# Mutating a minibinder against a DUF559 domain-containing protein

Target, a DUF559 domain-containing protein: MSTRARTWLDLARRLPLHDLVCVADQLIRIPRLNLEGRDTPFATAEGLRSMVERHKNRQGVVRAREALDLMRVGADSAPETLLRLAMLDANLPEPQLQVMLRADDPFSPSADLGFKSRRLAIQYDGGHHLEEEQIHSDRRRDKAFRAAGWTVLVFGKEDLADNFGNAVLQIKRALRTAWMDPSVASGFAKNAT

Starting minibinder: MSDSFLPSDFFIDRLERAARKLRKSKDDDEDSELYERLSEFIREFRGNADDSAESERIWNALD

Structure prediction before any mutation:
């Protein structure tokens, strides 16, 4: 029985729901061995689910069950989780995580959140925009998406400070005008610019 | 940078506030153990654990 999974469950009585989901997402995230020095997550989604099922009478277990339904593999940071949850709270469609521009290319640019069927990429940039090397890398990534016909939205810590309120409005507007893959829609998608 | 927090990580700040509340409840053994475990989460989430074997040893010692 994972000590990290038990600790996560024990936090359910102390953390609000969204923070509890952020902890879960960071625990179940699949690390990149070459960058982080490990190749296994701190916990698995099934491990967290099993821990909750075995402790049905723990304080906070209802909140823990809600978090199990909301946790996702693929958030690299808590703001990405919080943006996804803000979208869900606003009744927007759930975004895909770590959306690759070219799915069969291991070197493909990726977006933190997005909708492949709508060619909409959503990036969170929490503070590295002040470093020149990262600014150039972010520009190349975003340029690649735009060159392929994607809309790219970029949000930062000002949006996080607003609980992503304005970001959700911008995403909603973009979804109304975004390109739509004909194979997914019952009708033809309208073009967006 | 100031001594307070990394500017880009509002979530870590919220976890640290929760940890301080648990530390102040040190007469409660359950909260004291949870404080130690939450403190290790914060270290791992900041990326301060340089060796995954050492991190696993710390977690096992907290049991």
């Amino acid at each position: 029985m994972s000590t990290r999974a038990r600790t996560w469950l024990d936090l359910a009585r102390r953390l609000p729901l969204h923070d509890l989901v952020c902890v879960a997402d960071q625990l179940i995230r699949i690390p990149r061995l070459n960058l982080e020095g490990r190749d296994t997550p701190f916990a698995t989604a099934e491990g967290l689910r099993s821990m909750v099922e075995r402790h049905k009478n723990r304080q906070g277990v209802v909140r823990a069950r809600e978090a199990l339904d909301l946790m996702r593999v693929g958030a690299d940071s808590a703001p990405e989780t919080l943006l996804r949850l803000a979208m869900l709270d606003a009744n927007l469609p759930e975004p895909q995580l770590q959306v690759m521009l070219r799915a069969d290319d291991p070197f493909s640019p990726s977006a933190d959140l997005g909708f492949k069927s709508r060619r909409l990429a959503i990036q969170y940039d929490g503070g590295h925009h002040l470093e020149e090397e990262q600014i150039h890398s972010d520009r190349r990534r975003d340029k690649a998406f735009r060159a392929a016909g994607w809309t790219v939205l970029v949000f930062g810590k000002e949006d996080l400070a607003d609980n992503f309120g304005n970001a959700v409005l911008q995403i909603k507007r973009a979804l109304r005008t975004a390109w739509m893959d004909p194979s997914v829609a019952s009708g033809f998608a309208k073009n967006a610019t | 940078m100031s001594d307070s927090f990394l500017p880009s990580d509002f979530f870590i700040d919220r976890l640290e506030r929760a940890a301080r509340k648990l530390r102040k409840s040190k007469d409660d053994d359950e909260d004291s153990e949870l404080y130690e475990r939450l403190s290790e989460f914060i270290r791992e989430f900041r990326g301060n654990a340089d060796d995954s074997a050492e991190s696993e040893r710390i977690w096992n010692a907290l049991d």

All structures and binding outcomes here were computed, and none was tested by experiment.

## 1. D31E, S52N and D63A

Together, D31E, S52N and D63A seemed to hurt predicted binding. The binder's Glu31 kept the salt bridges to target Arg13 and Arg14, and Asn52 gained a hydrogen bond to the backbone of target Gly37. At the binder's C-terminus, however, Ala63 could not make the aspartate's hydrogen bond to target Thr3, a plausible source of the decline.

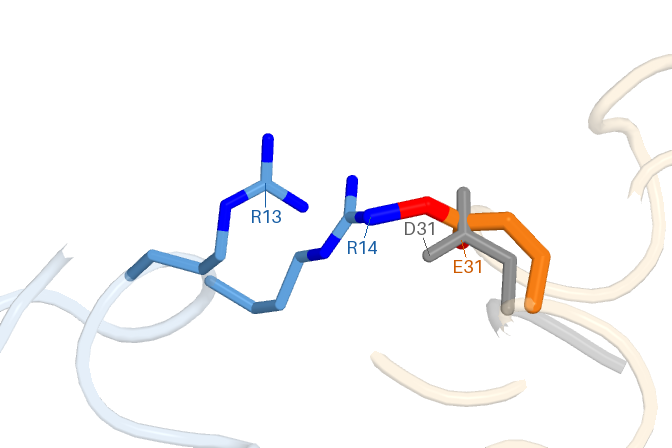
D31E beside target Arg13 and Arg14, with the old side chain gray, the new one orange and target residues blue. Throughout, dashed lines are the polar contacts of just the one model drawn; the text follows the consensus of the predictions, so the two can differ.

## 2. E30K, D31L and L38E

For predicted binding, E30K, D31L and L38E were strongly detrimental, leaving no reliable model of the complex. In the parent sequence, Glu30 and Asp31 of helix 2 paired with a positive target patch of Arg13, Arg14 and Arg58. Lysine would be repelled there, and leucine cannot form salt bridges. Glu38 also put a charge where leucine had met target Leu11, so any of these mutations could have contributed.

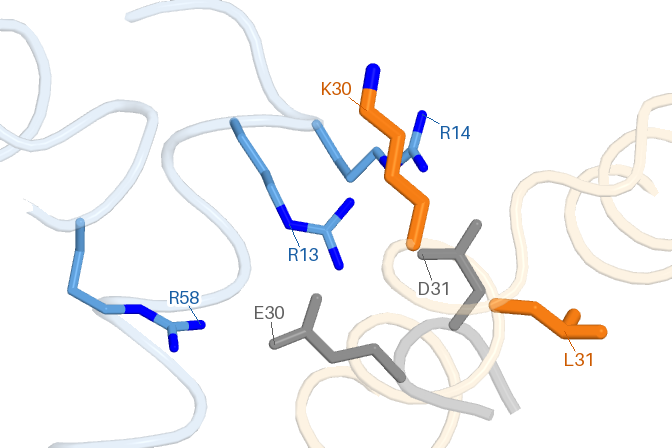
D31L and E30K, laid onto the parent's pose, with target Arg13, Arg14 and Arg58.

## 3. L34I and E44D

Given L34I and E44D, predicted binding dropped sharply, and the binder's placement became uncertain. Its Leu34 had rested against target Asp10 and Leu11, while Glu44 had formed a salt bridge with target Arg4. Both mutations look conservative, but isoleucine branches closer to the backbone and aspartate is a carbon shorter. Shape or reach may therefore have mattered.

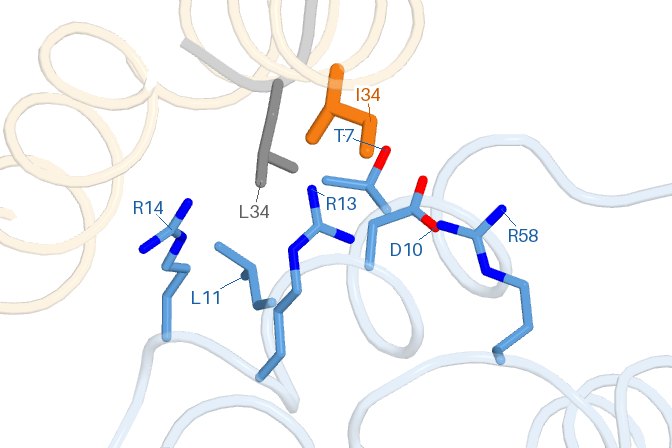
L34I among target residues including Asp10 and Leu11.

## 4. E30D and E56Q

The pair E30D and E56Q registered as a predicted affinity loss. The binder's shorter Asp30 only grazed target Arg13, losing the salt bridges to it and Arg58, and neutral Gln56 gave up the bridge to target Arg4. The binder also moved, taking Phe45 off target Val23 and Trp59 off target Thr3 and Arg4. The lost charge pairs probably contributed, though their shares could not be separated.

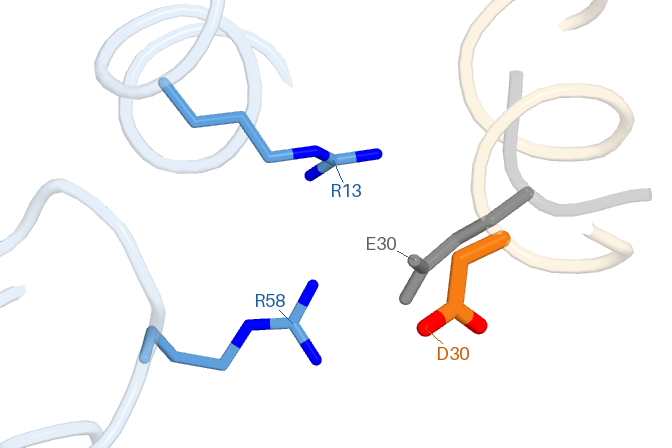
E30D with target Arg13 and Arg58.

## 5. L38F, N48D and S52R

With L38F, N48D and S52R introduced, predicted affinity rose, and this variant became the parent sequence. In helix 2, Phe38 kept the hydrophobic contact with target Leu11. Asp48, replacing an unengaged asparagine, formed salt bridges with target Arg29 and Arg38 and leaned on Phe42. Where serine had hardly reached the target, Arg52 paired with its Glu36 and hydrogen-bonded to its Asp76 backbone.

These pairings apparently outweighed the repulsion of binder Asp48 by target Glu36, and of binder Arg52 by target Arg29 and Arg32. As the binder resettled, its Arg37 and Ser55 gained hydrogen bonds to target Thr7 and the Leu35 backbone, respectively, while its Glu56 and Trp59 left target Arg4.

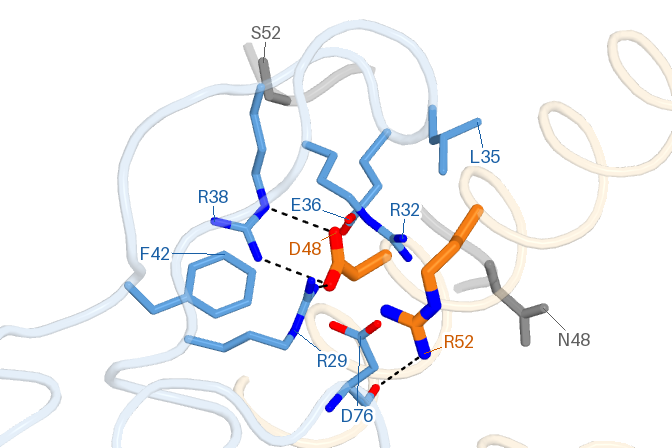
S52R and N48D, with the old binder laid onto the new pose, near target Arg29, Glu36, Arg38 and Asp76.

## 6. L34F and N60T

L34F and N60T appeared to damage predicted binding severely, and no dependable complex emerged. An aromatic ring at binder position 34 may have been too bulky for the spot against target Asp10 and Leu11. The shorter Thr60 may also have missed the hydrogen bond that asparagine had made to target Gln134.

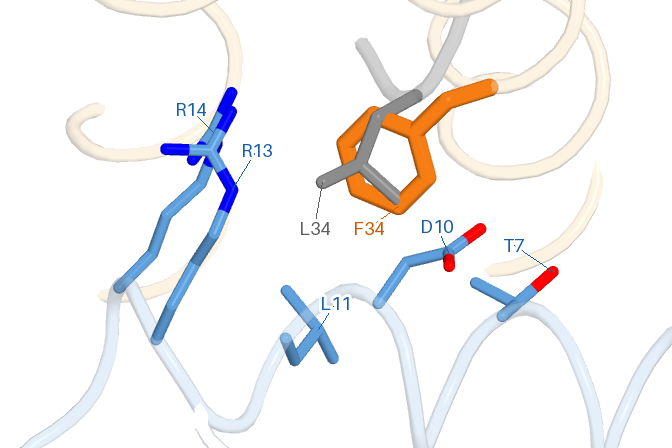
L34F among target residues including Asp10 and Leu11.

## 7. F38S, F41V and D48E

The combination of F38S, F41V and D48E was highly detrimental to modelled binding, and the binder could not be placed with confidence. Its Phe38 and Phe41 had both covered target Leu11, with Phe41 also reaching Val23 and Leu27. Shrinking both at once probably stripped away too much hydrophobic surface. Glu48 kept the charge suited to target Arg29 and Arg38, but the effect of its extra length was unknown.

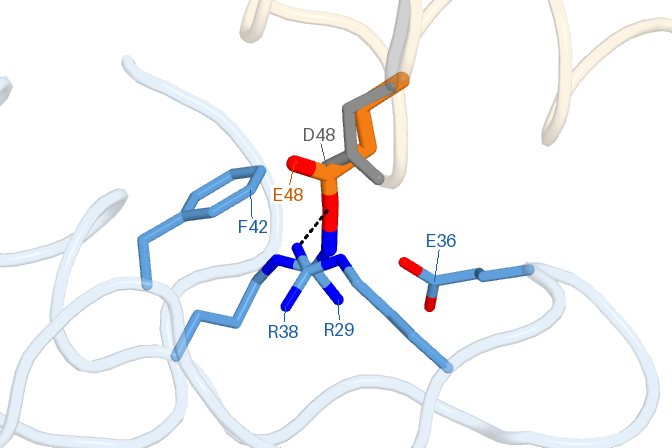
D48E with target Arg29, Glu36, Arg38 and Phe42.

## 8. E44R, R52K and S55P

Predicted binding fell steeply with E44R, R52K and S55P, leaving the binding mode unresolved. The binder's Arg44 replaced a salt-bridge partner of target Arg4 with a repelling charge. Lys52 stayed positive but offered fewer hydrogen-bond donors to target Glu36 and Asp76. Pro55 removed the hydrogen bond to the backbone of target Leu35 and may have kinked helix 2.

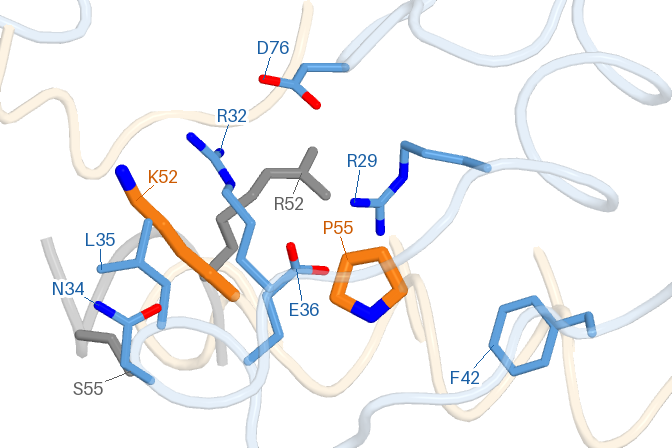
R52K and S55P, laid onto the parent's pose, near target Leu35, Glu36 and Asp76.

## 9. P7Q, R14Y and E56H

P7Q, R14Y and E56H amounted to a large predicted affinity loss. The binder's Gln7 gained a hydrogen bond to target Tyr124, and His56 gained one to target Gln134. In helix 1, however, Tyr14 reduced the salt bridge with target Asp19 to a hydrogen bond, while binder Phe10 and Phe11 slipped off target Leu82 and Val23, respectively. The new polar contacts apparently could not compensate.

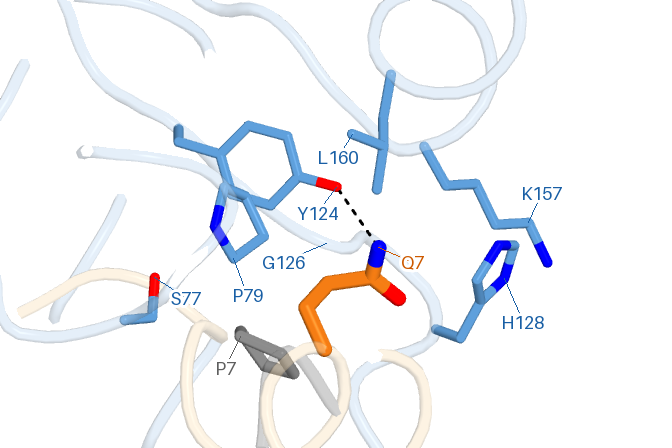
P7Q among target residues including Ser77, Pro79 and Tyr124.

## 10. F5H, L15W and L34R

Once F5H, L15W and L34R were introduced, predicted affinity plunged, and no trustworthy arrangement remained. The binder's Phe5 had lain against target Gly127, and its Leu15 had brushed target Val23, where tryptophan may not have fitted. Arg34 brought a charge to the contact with target Leu11, close to Arg13 and Arg14. Like the earlier replacements of binder Leu34, it came with other mutations, so its role remained an inference.

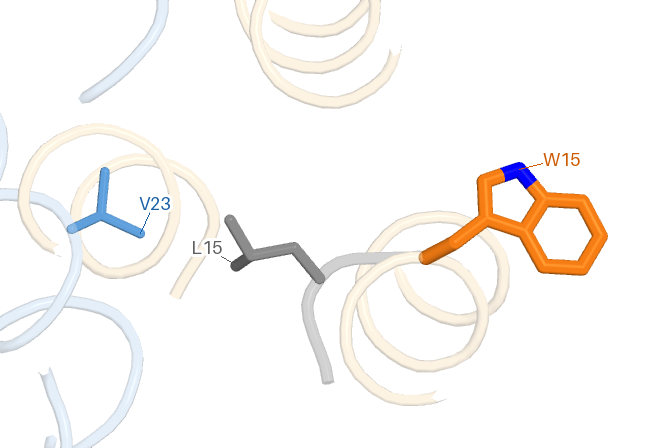
L15W, laid onto the parent's pose, with target Val23.

## 11. F10M, L22V and D31E

F10M, L22V and D31E seemed very harmful to predicted binding. The binder adopted a different orientation, though its Glu31 again held the salt bridges to target Arg13 and Arg14. Met10 lost the phenylalanine's contacts with target Pro79, Leu82 and Leu160, and the smaller Val22 no longer reached target Arg14. This suggested that helix 1 needed enough hydrophobic bulk to stay seated.

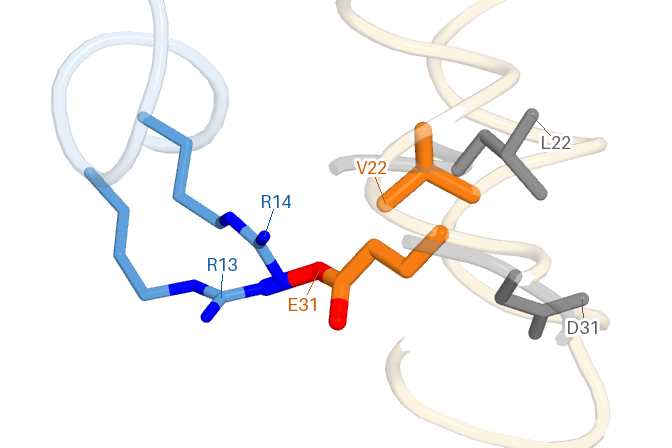
D31E and L22V, with the old binder laid onto the new pose, beside target Arg13 and Arg14.

## 12. F5Y, P7Q and S55G

For predicted binding, F5Y, P7Q and S55G were roughly neutral, and the parent sequence was retained. In the binder's N-terminal loop, Tyr5 left target Gly127, and Gln7 traded contact with target Ser77 for a light touch on Gly126 and Gly127. Gly55 lost the hydrogen bond to target Leu35. These contacts seemed dispensable, and the tolerance of P7Q here pointed toward R14Y or E56H as the trouble in variant 9.

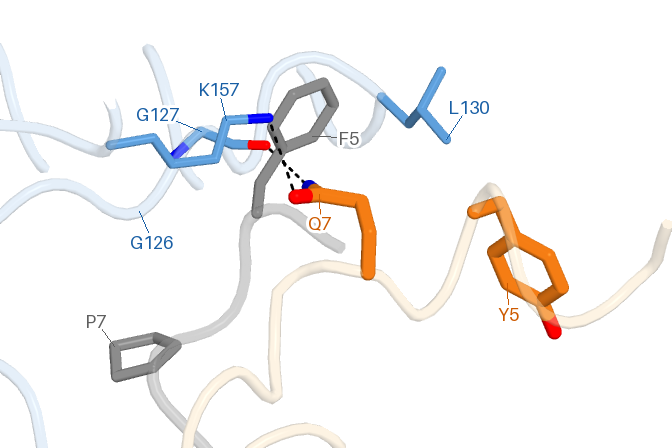
P7Q and F5Y, with the old binder laid onto the new pose, near target Gly126 and Gly127.

## 13. F11Y, F38W and E44W

Given F11Y, F38W and E44W, expected binding dropped greatly, with no credible model of the bound state. The binder's Phe11 had nestled among target Cys22, Val23, Gln26 and Ala78, where an added hydroxyl may have been hard to accommodate. Trp38 may have crowded target Leu11, and Trp44 could not form the salt bridge with target Arg4.

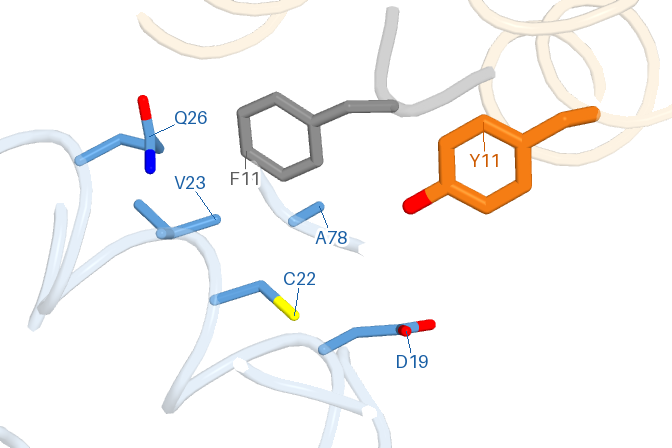
F11Y, laid onto the parent's pose, near target Cys22, Val23, Gln26 and Ala78.

## 14. S2T, A18H and L22I

S2T, A18H and L22I registered as a predicted affinity gain and were carried into the parent sequence. In helix 1, where alanine had only skimmed target Leu15, His18 lay against target Leu15 and Pro16 and hydrogen-bonded to Asp19. Binder Ile22 preserved the contact with target Arg14, Thr2 stayed unengaged, and Phe38 now also reached target Leu15. Histidine, offering both a flat ring and a polar group, was the likeliest contributor, though it was never tested alone.

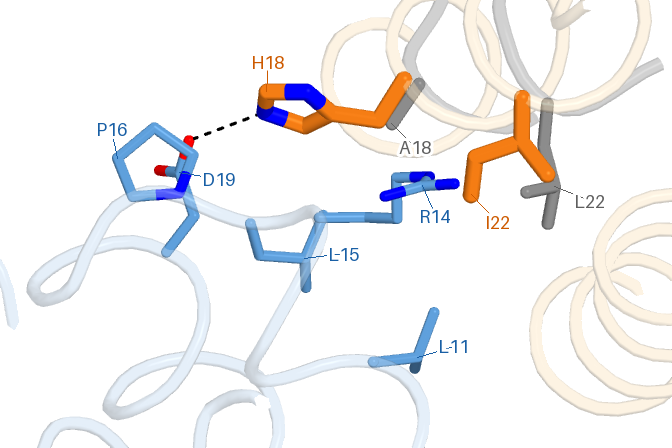
A18H and L22I with target Arg14, Leu15, Pro16 and Asp19.

## 15. F41L and E56Q

With F41L and E56Q introduced, predicted affinity increased, and both joined the parent sequence. The binder's Phe41 had touched target Arg4, Thr7, Trp8, Leu11, Val23 and Leu27, yet Leu41 retained only Arg4. Position 56 had already lost its salt bridge, and now merely exchanged a glancing contact with target Arg32 for one with Gln134.

These local contacts did not explain the gain. Farther along, binder Arg57 and Asn60 newly met target Glu131 and Glu133, respectively, so the smaller leucine may have let helix 2 settle differently.

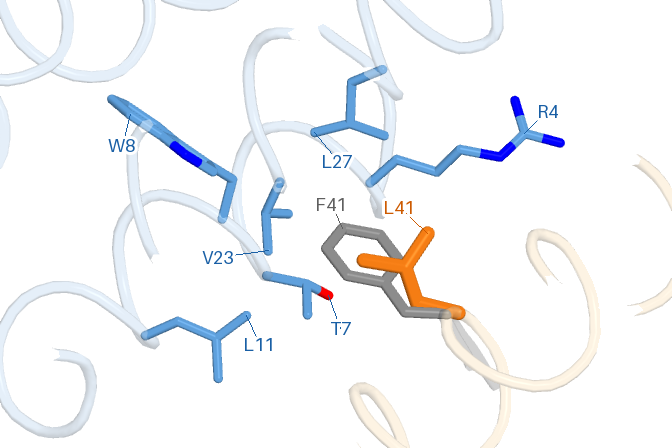
F41L among target Arg4, Thr7, Trp8, Leu11, Val23 and Leu27.

## 16. P7N, F10W and D51V

P7N, F10W and D51V seemed to make little difference to predicted binding and were not kept. The binder's Asn7 reached target Ser77, Pro79 and Tyr124, Trp10 added target Pro79 to its contacts with Leu82 and Leu160, and Val51 met target Glu36. Meanwhile, binder Arg57, Trp59 and Asn60 lost their hold on target Glu131, Leu35 and Glu133, respectively, perhaps cancelling the gains.

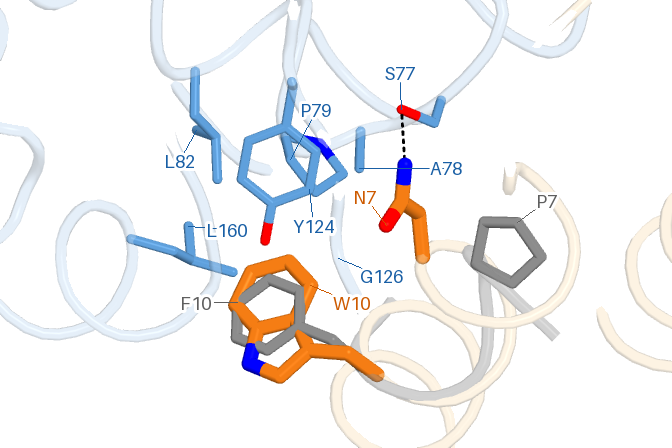
F10W and P7N near target Ser77, Pro79, Leu82, Tyr124 and Leu160.

## The resulting design

Variant 15 was the best overall, with a confidently modelled interface and far better predicted binding than the start. It carried S2T, A18H, L22I, L38F, F41L, N48D, S52R and E56Q.

Final sequence: MTDSFLPSDFFIDRLERHARKIRKSKDDDEDSELYERFSELIREFRGDADDRAESQRIWNALD

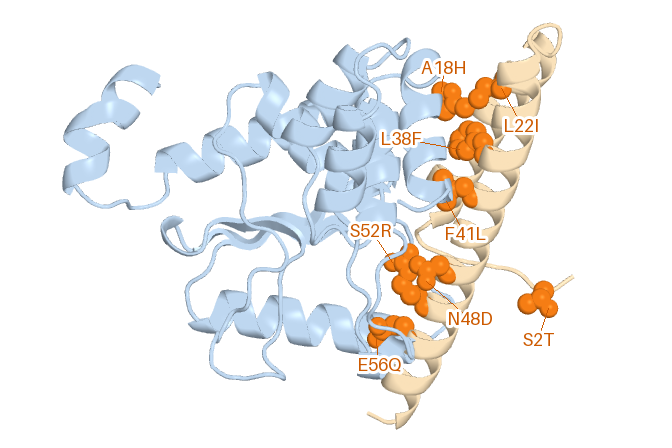
The final complex, with the target pale blue, the binder pale orange and side chains that differ from the start as orange spheres.

## What the predictions favored

On binder helix 1, the predictions favored an aromatic ring at position 10 against target Leu82 and Leu160, and Phe11 against target Cys22, Val23 and Ala78. Binder Arg14 and His18 suited target Asp19, and leucine or isoleucine at 22 reached target Arg14.

On helix 2, they favored Leu34 and Phe38 over target Leu11, and Phe45 against target Val23 and Leu27, with leucine sufficient at 41. The target's arginines called for acidic partners: binder Glu30 for Arg58, Asp31 for Arg13 and Arg14, Glu44 for Arg4, and Asp48 for Arg29 and Arg38. Binder Arg52 and Arg57 lay against target Glu36 and Glu131, respectively, while the N-terminal loop appeared comparatively tolerant.

Since mutations always came in groups, the cautions were inferences. The predictions argued against reversing or shortening the acids at binder positions 30 and 44, replacing Leu34, putting a polar residue or tryptophan at 38, and placing proline in helix 2. New contacts did not raise predicted affinity when they cost the binder its established anchors.